The surface this binder covers is mostly beta strand, a mix of small, hydrophobic, aromatic and charged side chains on a nuclear transport factor 2 family protein. The binder is a helical miniprotein of 68 residues. All structures and outcomes here are computed predictions, not measurements.

Target sequence: MDDAERARHAGGNASNAVTVSRRRVLGWAGMGAASAAVFLMASASAQVQDERQGQPNRWSKAMSKTVERYFSLVDAAVEGPARVQELADLFADDGILAPAQGEALSGKTAIERYLSDFYTNVTSVNRHFYNITSDDGRHVEADWAVAGRLKQGGLVALQGHNVFEIGDDRKIKSLRVRNAG

Starting binder: MEENRETLRRIKEEFLRLYRRLLSIAEKPEPDDEDIDEVFEIYIQLWRLRERIKESFGPELVREVFEE

Co-folded model of the target and the binder:
Amino acid sequence: MDDAERARHAGGNASNAVTVSRRRVLGWAGMGAASAAVFLMASASAQVQDERQGQPNRWSKAMSKTVERYFSLVDAAVEGPARVQELADLFADDGILAPAQGEALSGKTAIERYLSDFYTNVTSVNRHFYNITSDDGRHVEADWAVAGRLKQGGLVALQGHNVFEIGDDRKIKSLRVRNAG
Amino acid sequence: MEENRETLRRIKEEFLRLYRRLLSIAEKPEPDDEDIDEVFEIYIQLWRLRERIKESFGPELVREVFEE
């Protein structure tokens, strides 16, 4: 077993991962009521345009099955490479994934490598709750929250927003992901 | 107006209670799967409270109460 595998199995840099998760949560909640108000307003202004939806964990259905499969597969991809491949296959060959952090990825091959690395080396548990906030069949927006765990230990608790562009072939032509801070 | 402000204060207290519980889970060195399930449920409840706040109160009152 090489050093990289041993580090992943030994919990690795869990203190950094916990610190990042704690900083995101603690910074907002621990800074008092003013910070909480800023968090509520920033999340609302950035993420939710139509609040009439009310169903738990799927407050509205997307018109495109692709978006529904996306949110199902981002959780299921922790199960292994076959699920990661199903998730990658939702993207057009020339699709674009702009993750919340880092450079945009152009093309399904680059997206596939990114997803494979993420589910192999970074995350061990993902559970998303989402709500579609805008949907005309081609451009779909969703707010989401995730509870998860890093492979090296530590909690992930984040909220964010997705903007999808769905092509005529029902593939994801572009996805932009933004964390709600 | 006083009724709305008091209602919002009660919602703020619940919001902060859920955030404090989330923080206590985040401080655990090795959260287990039950902890992850609880975080998921906390986020659903925080989302519901956020929607109730947005449906029921103007942003100026929300800022005033949460900045107290």

Each round edits the parent, the best design so far. Edited residues always belong to the binder.

## Round 1: Asp37

Q: What does glutamate in place of Asp37, on helix 2, do?

A: Predicted binding is about the same, so the parent stays. The edit lengthens the side chain and keeps its charge, but neither version can be placed reliably on the target.

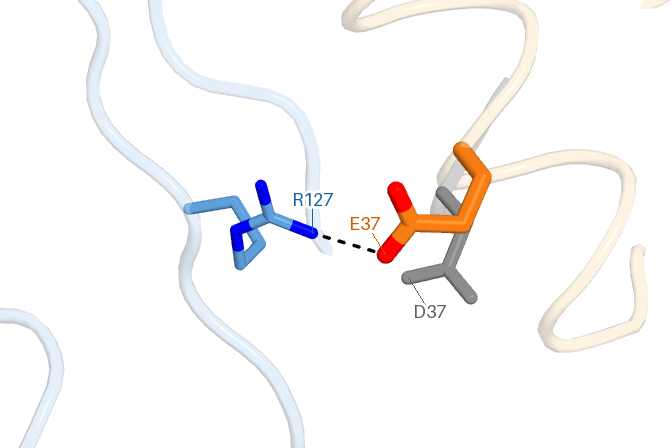
Glutamate (orange) in place of Asp37 (gray), with target Arg127 (blue). Only one of the repeated predictions is pictured each time, with dashes for its possible hydrogen bonds; only those that persist from model to model count as bonds in the text.

## Round 2: Arg50 and Lys54

Q: How about serine in place of Arg50 and leucine in place of Lys54?

A: The pair underperforms in silico and is dropped. Helix 2 loses positive charge, but with no dependable placement before or after, contacts cannot explain the decline.

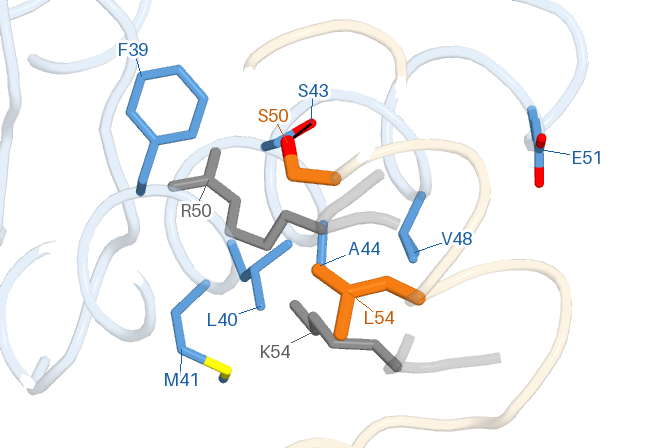
Serine in place of Arg50 and leucine in place of Lys54, with target residues including Phe39, Leu40 and Ser43.

## Round 3: Asp33

Q: What happens with tyrosine in place of Asp33, early in helix 2?

A: This is a poorer predicted binder, so aspartate stays. A small acid becomes a large aromatic group, but where either meets the target is uncertain.

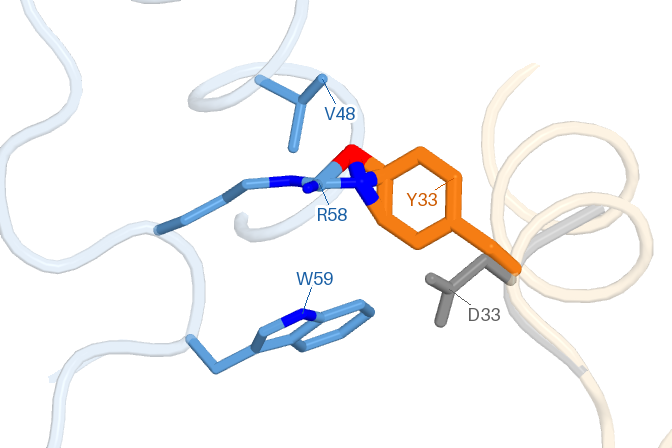
Tyrosine in place of Asp33, the parent overlaid on the new pose, with target Val48, Arg58 and Trp59.

## Round 4: Ile36 and Arg50

Q: What comes of valine in place of Ile36 and glutamine in place of Arg50?

A: The design ties with the parent in silico, and neither edit is kept. Trimming a hydrophobic side chain and removing a charge from helix 2 leaves the binding mode unresolved.

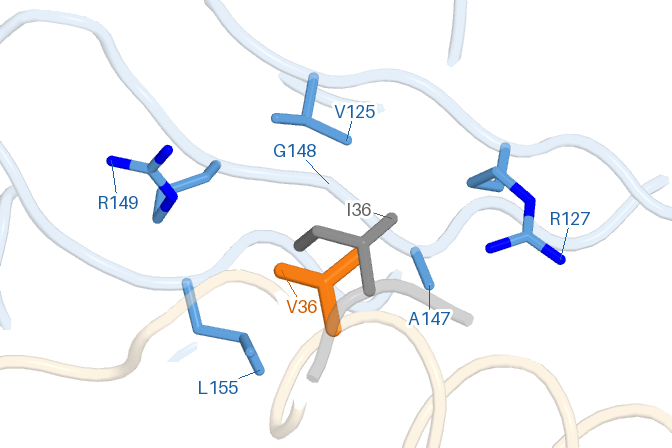
Valine in place of Ile36, with target residues including Val125, Ala147 and Gly148.

## Round 5: Phe15

Q: On helix 1, how does tyrosine in place of Phe15 fare?

A: Predicted binding hardly changes, and phenylalanine stays. The ring gains a hydroxyl but finds no consistent partner on the target.

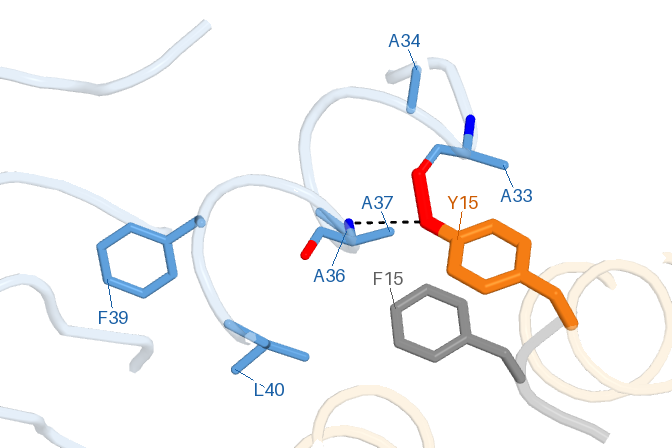
Tyrosine in place of Phe15, with target residues including Ala36, Phe39 and Leu40.

## Round 6: Ala26

Q: And methionine in place of Ala26, late in helix 1?

A: It performs much like the parent in silico and is set aside. Even with this longer hydrophobic side chain, the binder has no settled position.

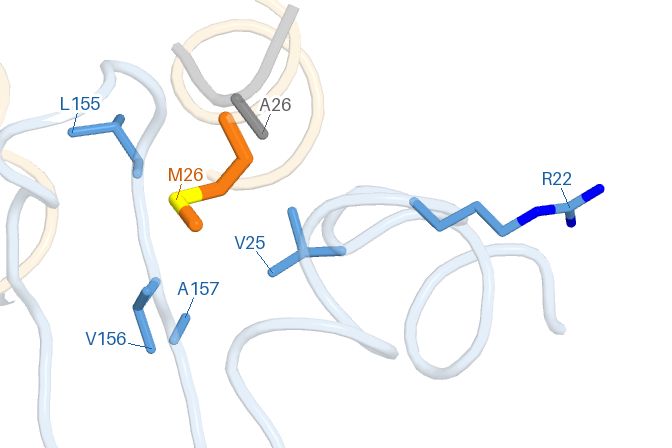
Methionine in place of Ala26, with target residues including Leu155, Val156 and Ala157.

## Round 7: Phe40

Q: What does leucine in place of Phe40, midway along helix 2, do?

A: It outperforms the parent in silico and replaces it. The previously unsettled binder now has a defined position, with its Leu40 against target Arg127, His128, Phe129 and Ala145. The branched side chain may fit these strands more readily than phenylalanine does in this parent.

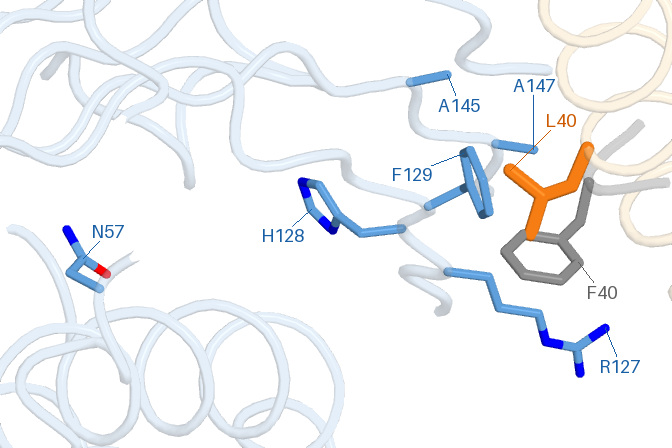
Leucine in place of Phe40, with target residues including Arg127, His128, Phe129 and Ala145.

## Round 8: Leu23

Q: How does asparagine in place of Leu23, on helix 1, fare?

A: Predicted binding is stronger, and the edit is carried forward. Leucine touches target Leu26, whereas the polar asparagine touches target Ala29. Elsewhere, binder Trp47 gains contact with target Ala145, and binder Lys54 hydrogen-bonds to the backbone of target Ser43. The benefit may therefore be indirect.

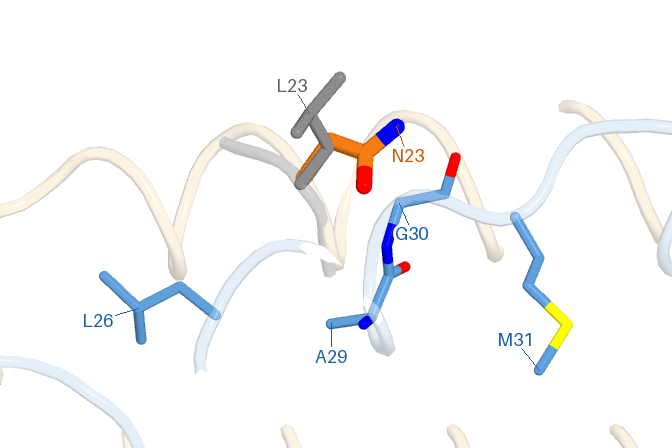
Asparagine in place of Leu23, with target Leu26, Ala29, Gly30 and Met31.

## Round 9: Asp33 and Asp37

Q: What about tyrosine in place of Asp33 together with tryptophan in place of Asp37?

A: Predicted binding is far weaker, and both edits are discarded. In the parent, these helix 2 acids form salt bridges, Asp33 with target Arg149 and Asp37 with target Arg127. With neutral aromatic rings there, the binder no longer docks reliably. Lost charge pairing is a likely cause, though the edits' shares cannot be separated.

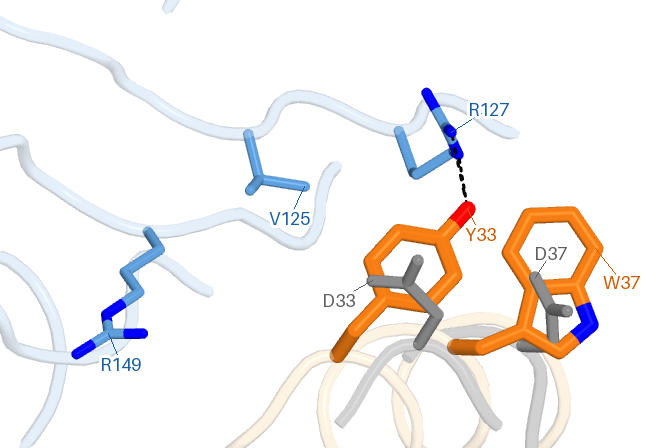
Tyrosine in place of Asp33 and tryptophan in place of Asp37, with target Val125, Arg127 and Arg149.

## Round 10: Pro31 and Ile44

Q: What follows from tyrosine in place of Pro31, between the helices, and tryptophan in place of Ile44, on helix 2?

A: The result is a poorer predicted binder, and the parent stands. Tyrosine keeps proline's backbone hydrogen bond to target Arg149 and its contact with target Gly154 and Leu155, but stops packing against the arginine. Tryptophan reaches beyond isoleucine's partner, target Phe129, to Tyr130, Asn131 and Ala145 as well.

The binder shifts. Its Asp33 and Ile36 gain contacts, while its Phe15 leaves target Ala36 and Leu40, and its Tyr43 leaves target Ala145. Added bulk at either position may disturb the overall fit.

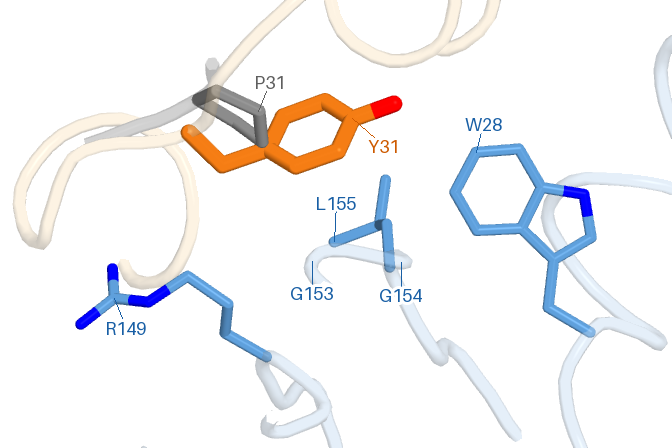
Tyrosine in place of Pro31, the parent overlaid on the new pose, with target residues including Arg149, Gly154 and Leu155.

## Round 11: Tyr43

Q: What does leucine in place of Tyr43, on helix 2, do?

A: It gives a better predicted binder, which becomes the parent. Tyrosine rests on target Ala145, Ala157 and Gln159 and hydrogen-bonds to the target backbone at Ala157 and Leu158. Leucine keeps only the alanine contacts, suggesting that a compact nonpolar group suits this patch. Target Gln159 trades a hydrogen bond with binder Trp47 for one with binder Arg50. On helix 1, Leu22 meets target Trp28 and Phe15 leaves target Ala36.

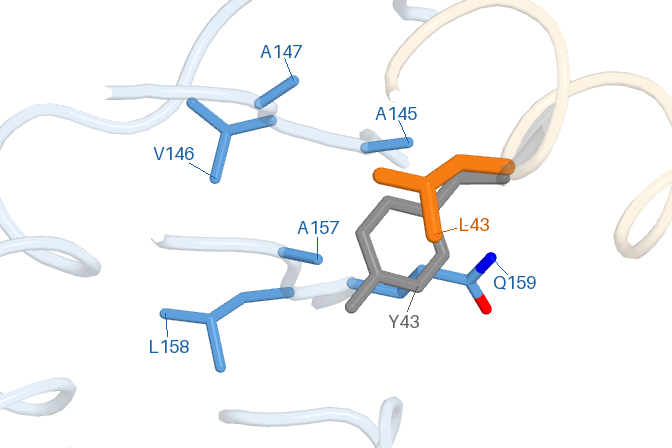
Leucine in place of Tyr43, the parent overlaid on the new pose, with target residues including Ala145, Ala157 and Gln159.

## Round 12: Leu22

Q: How about tyrosine in place of Leu22, on helix 1?

A: The two designs are about level in silico, so leucine stays. The binder shifts, and this position exchanges target Trp28 for Leu155 and Ala157, apparently an even trade of hydrophobic contacts.

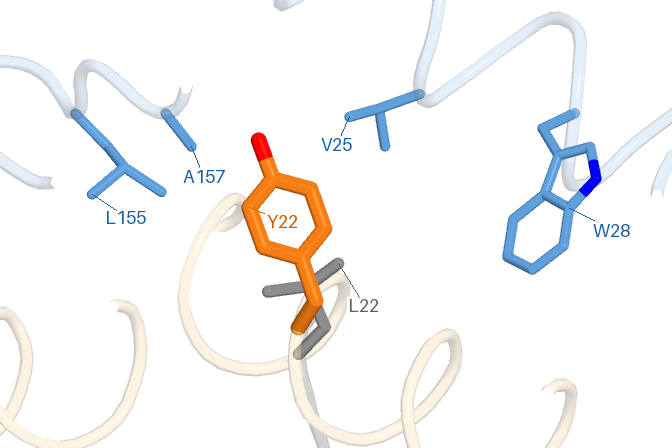
Tyrosine in place of Leu22, with target Val25, Trp28, Leu155 and Ala157.

## Round 13: Leu40 and Trp47

Q: What happens on helix 2 with tyrosine in place of Leu40 and tyrosine in place of Trp47?

A: Together they outperform the parent in silico, and both are kept. Binder Tyr47 retains tryptophan's packing against target Phe129, Asn131 and Asp143, and adds hydrogen bonds to the latter two, natural partners for a hydroxyl. Position 40 holds on to target Arg127 but exchanges His128 and Ala147 for Phe129. As the binder shifts, its Leu43 also reaches target Val146 and Ala147. The hydrogen bonds and rearranged packing may both help, but neither edit is tested alone.

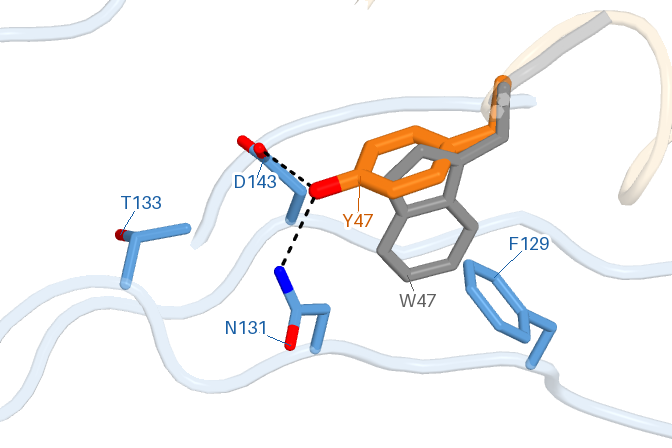
Tyrosine in place of Trp47, the parent overlaid on the new pose, with target Phe129, Asn131, Thr133 and Asp143.

## Round 14: Pro29

Q: What does glycine in place of Pro29, between the helices, do?

A: Predicted binding holds roughly steady, and the edit is not adopted. Proline only grazes target Gly153 and Gly154, and the flexible glycine makes no lasting contact. The binder moves and gains contacts elsewhere, including its Glu30 with target Gly153, without clear benefit.

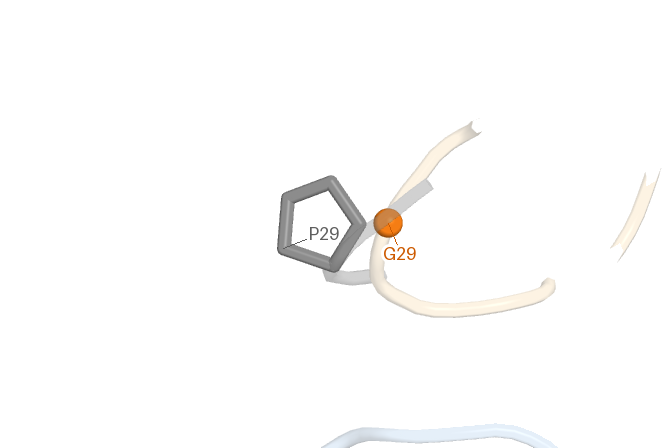
Glycine in place of Pro29, with no target residue near enough to draw.

## Round 15: Gly58

Q: And serine in place of Gly58, in the loop after helix 2?

A: There is little difference in silico, so the parent remains. Neither residue consistently touches the target. New contacts elsewhere, such as binder Ile53 against target Leu40, bring no evident gain.

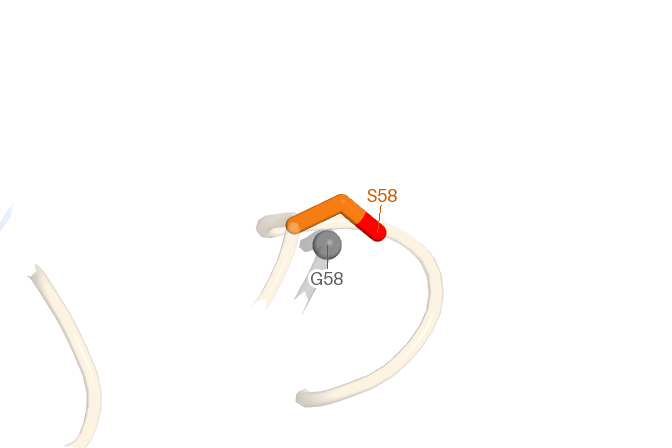
Serine in place of Gly58, with no target residue close enough to show.

## What the target wants

The best design comes from round 13 and is a far better predicted binder than the start. It carries asparagine in place of Leu23, tyrosine in place of Phe40, leucine in place of Tyr43 and tyrosine in place of Trp47.

Final binder: MEENRETLRRIKEEFLRLYRRLNSIAEKPEPDDEDIDEVYEILIQLYRLRERIKESFGPELVREVFEE

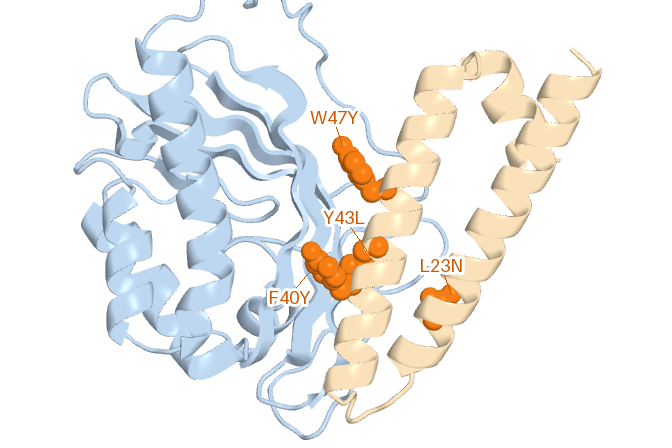
The final complex, target pale blue and binder pale orange, with side chains that differ from the start as orange spheres.

The predictions favor helix 2 lying along the target's strands. At one end, they favor acids at binder positions 33 and 37, paired with target Arg149 and Arg127. Nearby, binder Ile25, Pro31, Ile36 and Val39 provide nonpolar cover around target Ala147, Gly148 and Leu155.

In the middle, they favor leucine at 43 over the target's alanines, with Ile44 against target Phe129. Position 40 takes leucine or, alongside the edit at 47, tyrosine. At the far end, the favored design offers hydrogen bonds, from binder Tyr47 to target Asn131 and Asp143 and from binder Arg50 to target Gln159. Asparagine is preferred to leucine at 23, for unclear reasons.

The predictions argue against replacing the acids at 33 and 37 with aromatic rings, or adding bulk at 31 and 44 together. Extra contacts alone do not ensure stronger predicted binding.